The target was the SET domain of the human histone-lysine N-methyltransferase SETD1B: KKLKFCKSHIHDWGLFAMEPIAADEMVIEYVGQNIRQVIADMREKRYEDEGIGSSYMFRVDHDTIIDATKCGNFARFINHSCNPNCYAKVITVESQKKIVIYSKQHINVNEEITYDYK

The starting design was an 82-residue helical minibinder: SKERMMALIEERRSMLQEASNAGSEKEANRVVRSMTETYREELPKLSPEDREEMKDFGRFAMKFMPNASKKVRQEFQDVLNQ

Computed backbone of the complex, before any changes:
Amino acid sequence: KKLKFCKSHIHDWGLFAMEPIAADEMVIEYVGQNIRQVIADMREKRYEDEGIGSSYMFRVDHDTIIDATKCGNFARFINHSCNPNCYAKVITVESQKKIVIYSKQHINVNEEITYDYK
Amino acid sequence: SKERMMALIEERRSMLQEASNAGSEKEANRVVRSMTETYREELPKLSPEDREEMKDFGRFAMKFMPNASKKVRQEFQDVLNQ
């Protein structure tokens, strides 16, 4: 789906729809590297030492985290909302867990894409 | 102008993503230096209000620059802090 950055009313800049999106359509995959918790903890410290300032980690389950900090796509910039228009879904492709963001409802052009981080 | 600067940043967005994904510091540095030069040249031409908005976008755009060296990222940040 075509998305753009605009100034968010929630936090900083966010992703906005450039076209209408029907309910329950794939919007974007949350791309990153699948890593385990101990590696995620080590990387967060390393990122701080490198002066990066932010780390983008998505917990898939008790043992698997997706690190989108250095190797990811625009999905890591989607803002949180308690009343979201999207949801995150875990899918498994060839034994690899992936996170895909789907629309929860119809989304109009120029609406901000959001999901509940928890 | 603001529109031209936004268009240039948008064009470079995919390059930053590619450099970030490939882990190439050299390519990331090249893109960030190009953005620094664009900002340095264009910010003085903008109204105070437009200048602040473009600086705000620049601070956000730094989140696309984790594979550039700390020195090169700081050079861009310095332009934004003027």
């Amino acid at each position: 789906k075509k998305l753009k950055f605009c100034k968010s009313h929630i936090h900083d800049w966010g992703l906005f729809a450039m076209e209408p999106i029907a309910a329950d359509e794939m919007v974007i995959e949350y791309v990153g590297q699948n890593i385990r918790q101990v590696i995620a903890d080590m990387r967060e410290k390393r990122y701080e030492d490198e002066g990066i300032g932010s780390s983008y980690m998505f917990r898939v389950d008790h043992d698997t985290i997706i690190d989108a900090t250095k190797c990811g796509n625009f999905a890591r910039f989607i803002n949180h909302s308690c009343n979201p228009n999207c949801y995150a879904k875990v899918i498994t492709v060839e034994s690899q867990k992936k996170i895909v963001i789907y629309s929860k409802q119809h989304i109009n052009v120029n609406e901000e894409i959001t999901y509940d981080y928890k | 102008s603001k529109e031209r600067m936004m268009a240039l940043i948008e064009e470079r967005r995919s390059m930053l993503q590619e450099a970030s994904n490939a882990g190439s510091e050299k390519e990331a540095n090249r893109v960030v230096r190009s953005m620094t030069e664009t900002y340095r040249e264009e910010l003085p031409k903008l109204s105070p209000e437009d200048r602040e908005e473009m600086k705000d976008f620049g601070r956000f755009a730094m989140k696309f620059m984790p594979n550039a060296s700390k020195k090169v990222r700081q050079e861009f940040q310095d332009v934004l802090n003027q």

The site centred on the target's aromatic Phe5, Trp13, Phe74 and Phe77, bordered by Lys7, Asp12 and the loop from Thr69 to Asn73. The binder met it mainly with helices 1 and 3. All structures and effects on binding described here came from computation, not from experiment. Each step edited the best binder so far, called the reference, and was judged against it.

The first step examined glutamine in place of Ser14 and methionine in place of Asn21. Predicted binding was essentially unaffected, and the starting design remained the reference. Both sat on helix 1, where Ser14 had no steady partner and Asn21 touched target Cys71 and hydrogen-bonded to the Gly72 backbone. The variant could not be placed reliably, so its contacts were unknown.

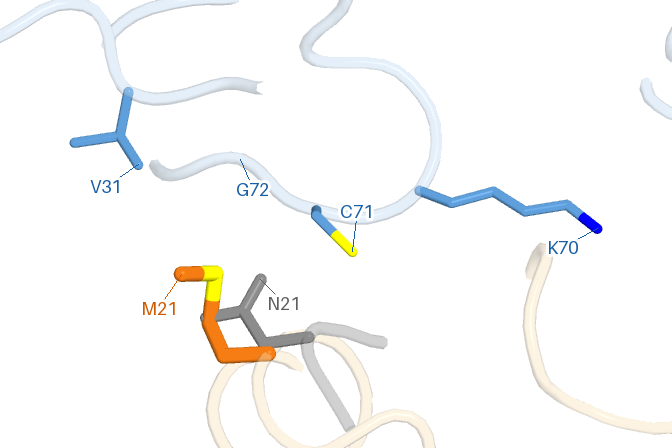
Methionine in place of Asn21 near target Val31, Cys71 and Gly72, with the old side chain gray, the new one orange and target residues blue. Dashes in these pictures mark polar contacts in a single prediction; some don't hold up in repeat predictions, and the text doesn't count them.

Threonine in place of Pro66 was predicted to leave binding about the same, and was not kept. The proline, in the loop after helix 3, had rested against target Ile52 and Lys70; the model was too uncertain to show what threonine did.

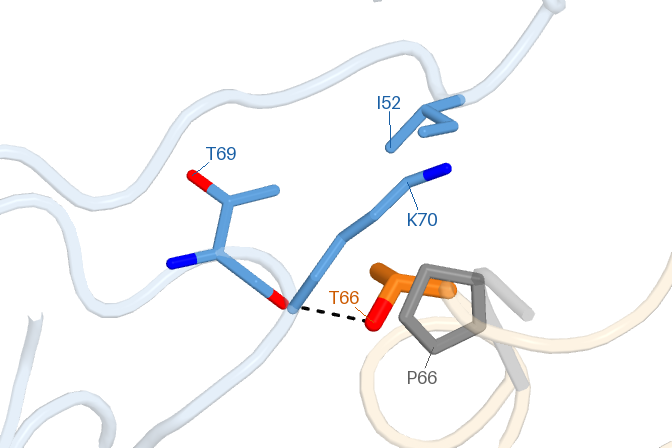
Threonine in place of Pro66, with target Ile52, Thr69 and Lys70.

Asparagine in place of Ser20 made little difference to computed affinity and was set aside. The serine on helix 1 had hydrogen-bonded to the backbone of target Lys70. Asparagine can make such bonds too, but no dependable pose emerged to check this.

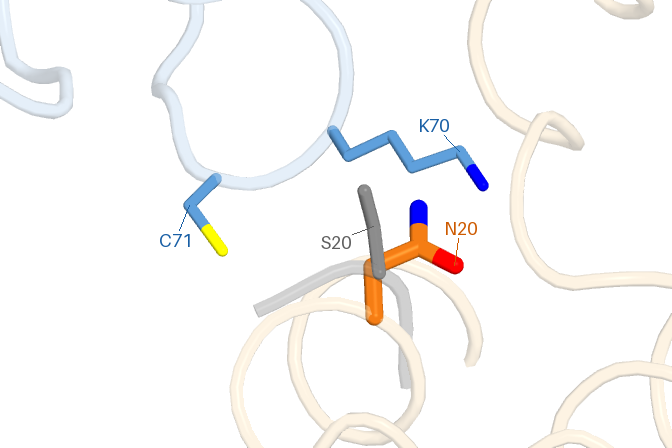
Asparagine in place of Ser20, beside target Lys70 and Cys71.

Alanine in place of Phe64 was modelled as affinity-enhancing and gave a new reference. The ring on helix 3 had contacted target Phe5, Phe74 and Phe77; alanine kept Phe77, while its backbone hydrogen-bonded to target Arg76. Perhaps the smaller side chain let the helix settle better against an already bulky aromatic surface.

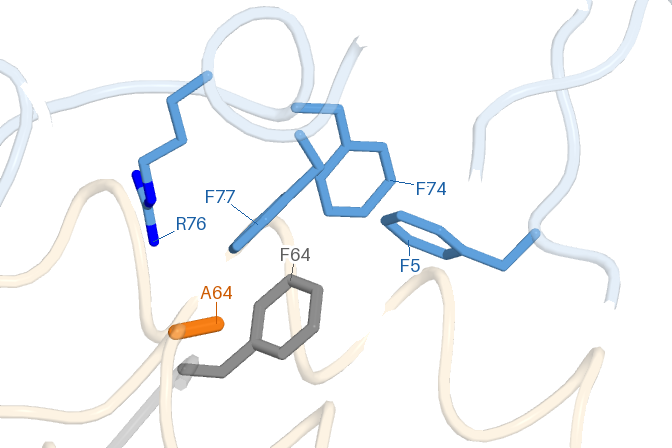
Alanine in place of Phe64, with target Phe5, Phe74, Arg76 and Phe77.

Next came tyrosine in place of Phe60 and glutamate in place of Ala64. Predicted binding was greatly diminished, and both were dropped. Phe60 had nestled among target Phe5, Trp13 and Phe77, with Ala64 also on Phe77. Burying a hydroxyl or a charge there could be costly, but the pose was unreliable and neither edit was isolated.

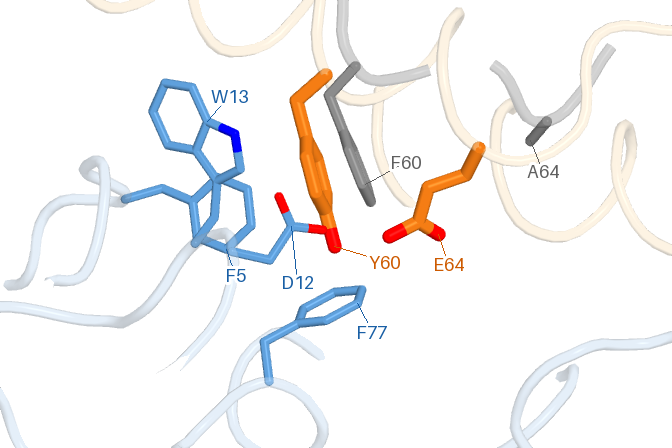
Tyrosine in place of Phe60 and glutamate in place of Ala64 near target Phe5, Trp13 and Phe77, with the old binder laid onto the new pose.

Phenylalanine in place of Ser14, with threonine in place of Pro66, was predicted to strengthen binding slightly, and both were carried forward. Phe14 found no steady partner. Thr66 retained target Ile52 and Lys70 and added a hydrogen bond to the Thr69 backbone, which proline cannot donate, while binder Ala64 lost its bond to target Arg76. Threonine alone had been neutral in the starting design, so the credit remained unclear.

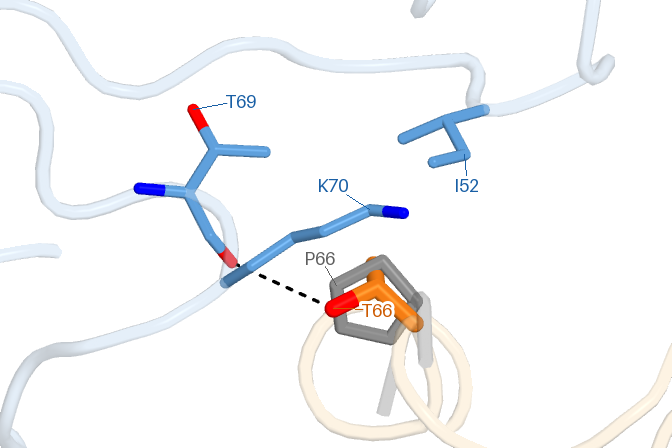
Threonine in place of Pro66, beside target Ile52, Thr69 and Lys70.

Isoleucine in place of Arg12 and lysine in place of Asp56 together spared computed affinity, and the reference stood. Binder position 12 made no steady contact either way. Lysine gave up the aspartate's salt bridge to target Lys7 and hydrogen bond to Trp13, but also removed a like charge near target Asp12. The pose shifted and binder Arg13 reached the backbone of target Phe5, so gains may have offset losses.

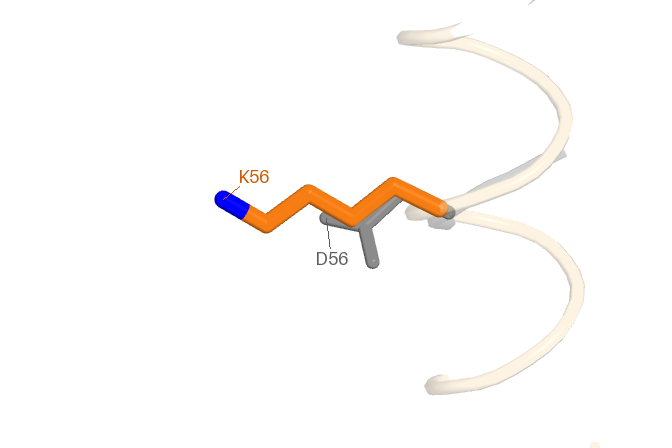
Lysine in place of Asp56, with the old binder laid onto the new pose and no target residue near enough to draw.

Phenylalanine in place of Arg13, with leucine in place of Lys63, was computed to be affinity-neutral, and neither was kept. Phe13 lay against target Phe5 and Phe74, which arginine had only grazed. Leu63 held target Phe77 but lost Tyr56 and the salt bridge to Asp12. Better nonpolar packing may have paid for the lost charge pair.

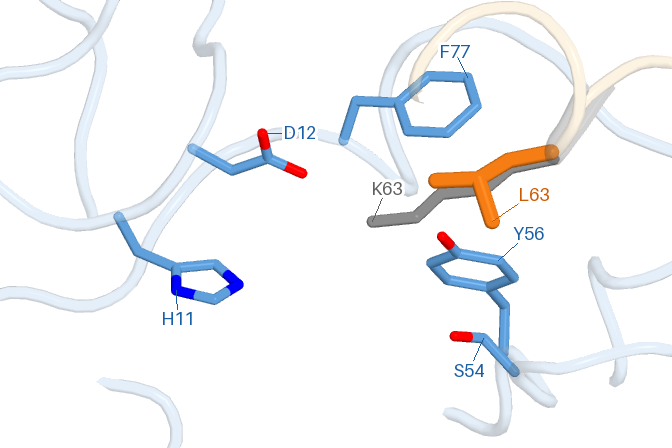
Leucine in place of Lys63, with target Asp12, Tyr56 and Phe77.

The next step examined isoleucine in place of Phe60 and aspartate in place of Ala64. Predicted binding fell steeply, and the pair was discarded. No trustworthy pose was found, though removing a ring from target Phe5, Trp13 and Phe77 while placing an acid nearby plausibly spoiled the hydrophobic centre.

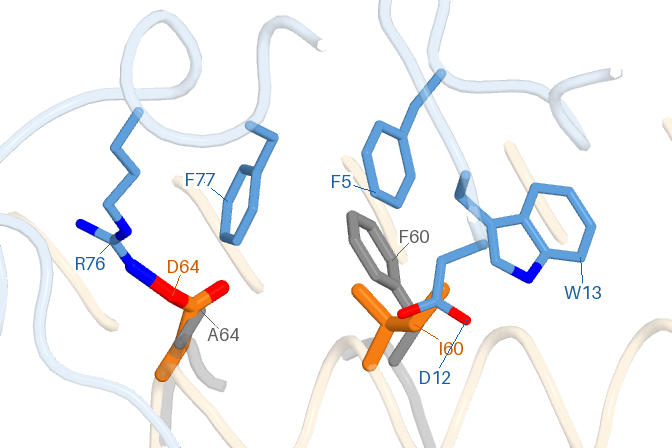
Isoleucine in place of Phe60 and aspartate in place of Ala64, with target Phe5, Trp13, Arg76 and Phe77.

Lysine in place of Arg73 was predicted to strengthen binding and joined the reference. The arginine on helix 4 had merely brushed target Glu50, and lysine had no lasting contact. Elsewhere, the binder's loop lost hydrogen bonds to the backbone of target Thr69 and Lys70. The contacts did not explain this gain.

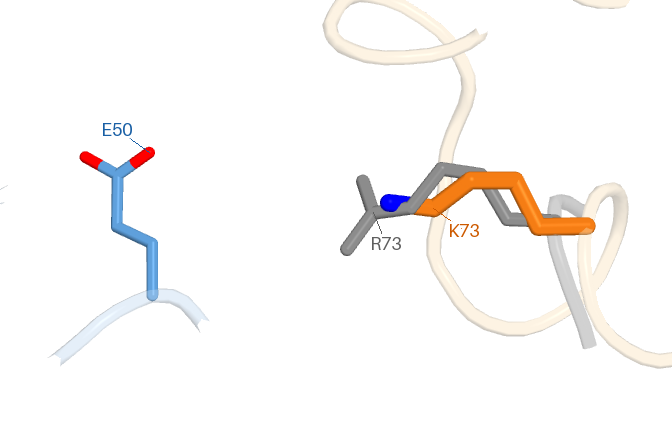
Lysine in place of Arg73, with target Glu50.

Glutamate in place of both Gln17 and Thr66 compromised modelled affinity and was rejected. On helix 1, Gln17 had hydrogen-bonded to target Arg76 and the Gly72 backbone; Glu17 made a salt bridge to Arg76 but lost the backbone bond. Glu66 kept target Ile52 and let go of Lys70. The new charge pair apparently could not cover the combined cost.

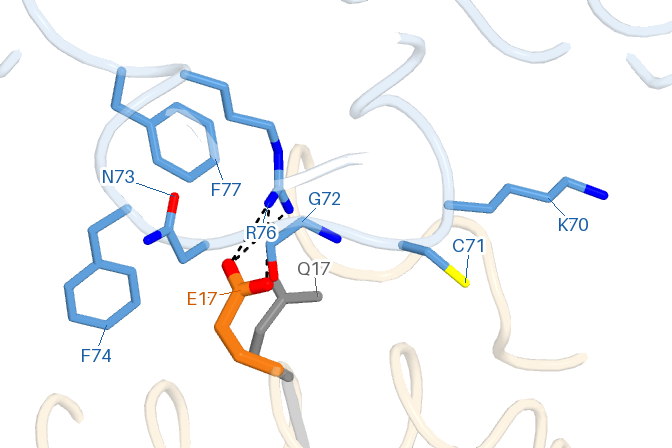
Glutamate in place of Gln17, with target Gly72, Asn73, Phe74 and Arg76.

Methionine in place of Gln17 was computed to be strongly affinity-reducing, leaving the reference unchanged. Methionine lay against target Asn73, Phe74 and Arg76 but made neither of glutamine's hydrogen bonds. This lone edit suggested that the exposed backbone in this part of the target needed a polar partner more than extra packing.

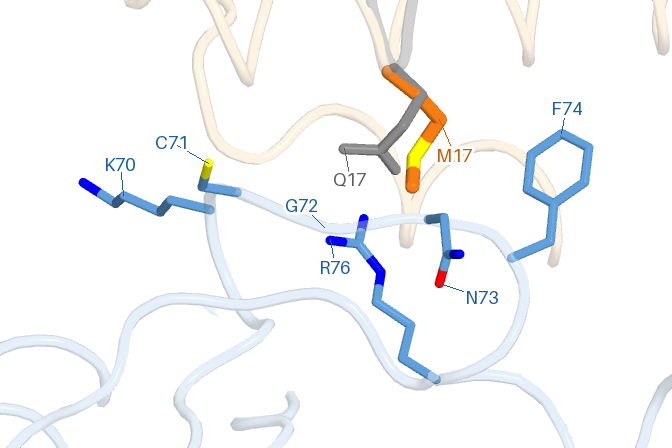
Methionine in place of Gln17, with target Gly72, Asn73, Phe74 and Arg76.

Aspartate in place of Ser20 was then examined with arginine in place of Lys63. Predicted binding was sharply diminished, and neither was retained. Ser20 had skimmed target Lys70 and Cys71, while Lys63 had paired with target Asp12 and leaned on Phe77. Without a credible pose or separate variants, the loss could not be assigned to either.

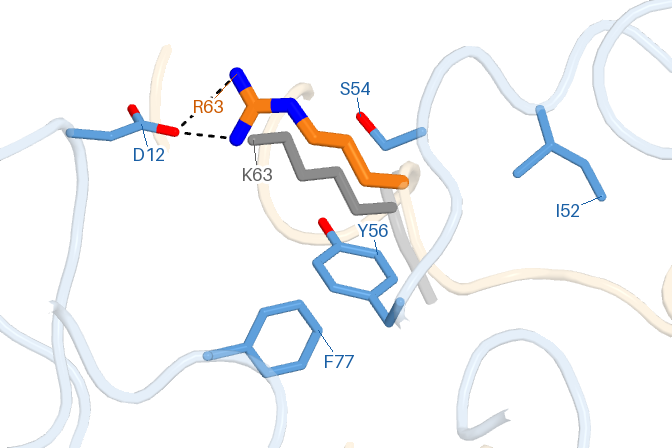
Arginine in place of Lys63, with target Asp12, Tyr56 and Phe77.

Leucine in place of Arg13, with alanine in place of Asn21, was predicted to strengthen binding, and this became the reference. Leu13 reached target Phe74 as well as Phe5, a reasonable match of a nonpolar side chain to two rings. Ala21 gave up the bond to target Gly72, and binder Gln17 traded its bonds to target Gly72 and Arg76 for one to the Phe74 backbone. Either edit could have contributed.

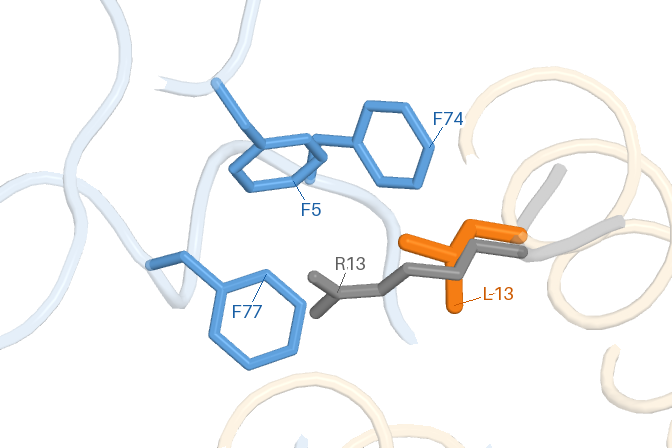
Leucine in place of Arg13, with target Phe5, Phe74 and Phe77.

Asparagine in place of Glu10 and methionine in place of Ala21 slightly boosted computed affinity, and both were kept. Asn10 preserved the hydrogen bond from helix 1 to the backbone of target Phe5 and added contact with Lys4. Met21 reached target Asn73, where alanine had had no partner, and binder Phe14 gained target Leu3 and Phe74. Broader packing along the helix may have accounted for the small gain.

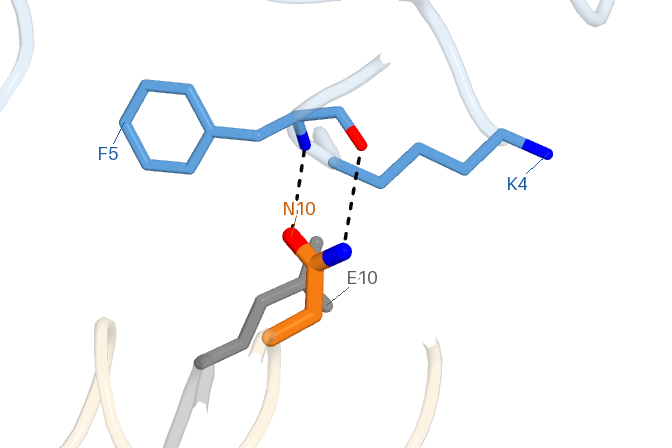
Asparagine in place of Glu10, beside target Lys4 and Phe5.

Valine in place of Asn67 was modelled as slightly affinity-enhancing and was carried forward. Old and new loop residues alike only grazed target Lys70, so the contacts offered no explanation.

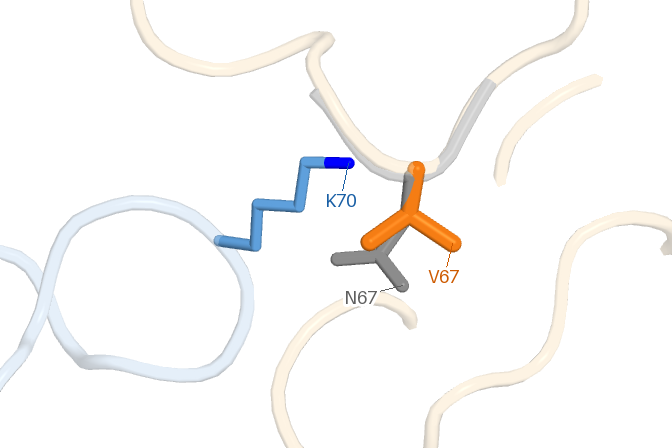
Valine in place of Asn67, with target Lys70.

Another step examined tyrosine in place of Asn10 and isoleucine in place of Phe60. Predicted binding was much diminished, and the reference held. Tyr10 bonded to the backbone of target Leu3 instead of Phe5. Ile60 kept target Trp13 and Phe77 but lost Phe5, as did binder Leu13 and Phe14. Loosened packing around that ring was a likely cause, though the two edits were not separated.

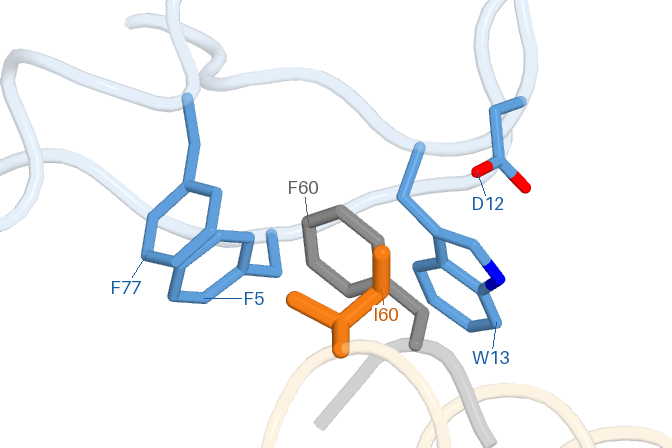
Isoleucine in place of Phe60, with target Phe5, Trp13 and Phe77.

Phenylalanine in place of Ala64, with proline in place of the binder's own Lys70, was predicted to weaken binding and was not adopted. Phe64 added contact with target Phe5, but binder Leu13 lost its packing and Gln17 its hydrogen bond at target Phe74, consistent with crowding. Binder position 70 had no steady contact before or after, although proline might have disturbed helix 4.

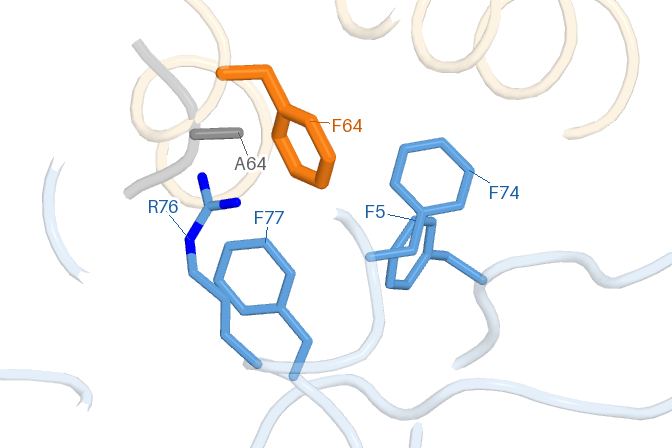
Phenylalanine in place of Ala64, with target Phe5, Phe74 and Phe77.

Glutamate in place of Thr66, this time alone, compromised predicted affinity and was dropped. Threonine had touched target Lys70; glutamate touched Ile52 too, but formed no salt bridge. On helix 1, Asn10 lost target Lys4 and Phe14 lost target Leu3 and Phe5, suggesting that the cost of the loop edit was paid elsewhere in the interface.

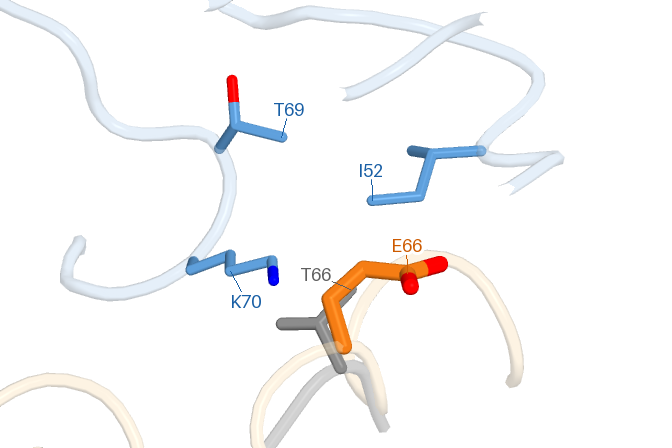
Glutamate in place of Thr66, with target Ile52, Thr69 and Lys70.

The best design overall, confidently modelled and predicted to bind far better than the start, was the reference carrying Asn10, Leu13, Phe14, Met21, Ala64, Thr66, Val67 and Lys73: SKERMMALINERLFMLQEASMAGSEKEANRVVRSMTETYREELPKLSPEDREEMKDFGRFAMKAMTVASKKVKQEFQDVLNQ

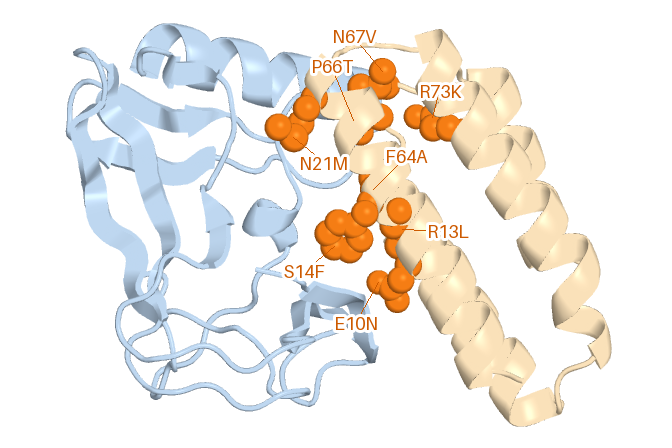
The whole final complex, with the target pale blue, the binder pale orange and side chains that differ from the start as orange spheres.

The predictions favored a binder that covered the target's aromatic patch with nonpolar side chains of suitable size: Leu13 and Phe14 on target Phe5 and Phe74, Phe57 and Phe60 on target Phe5 and Trp13, and a small alanine at 64 on target Phe74 and Phe77. Around this centre they favored amides at binder positions 10 and 17, bonded to the target backbone at Phe5 and Phe74, with Met21 against target Val31 and Asn73 and Thr66 against target Lys70. Binder Asp56 and Lys63 paired with target Lys7 and Asp12, respectively, though each was replaced in a paired edit without net predicted loss.

The clearest things to avoid, each tested alone, were methionine at binder position 17 and glutamate at 66. The predictions also disfavored every variant that replaced Phe60 or put an acid or a ring in place of Ala64, as well as Asp20 with Arg63, although those edits came in pairs and the blame could not be divided.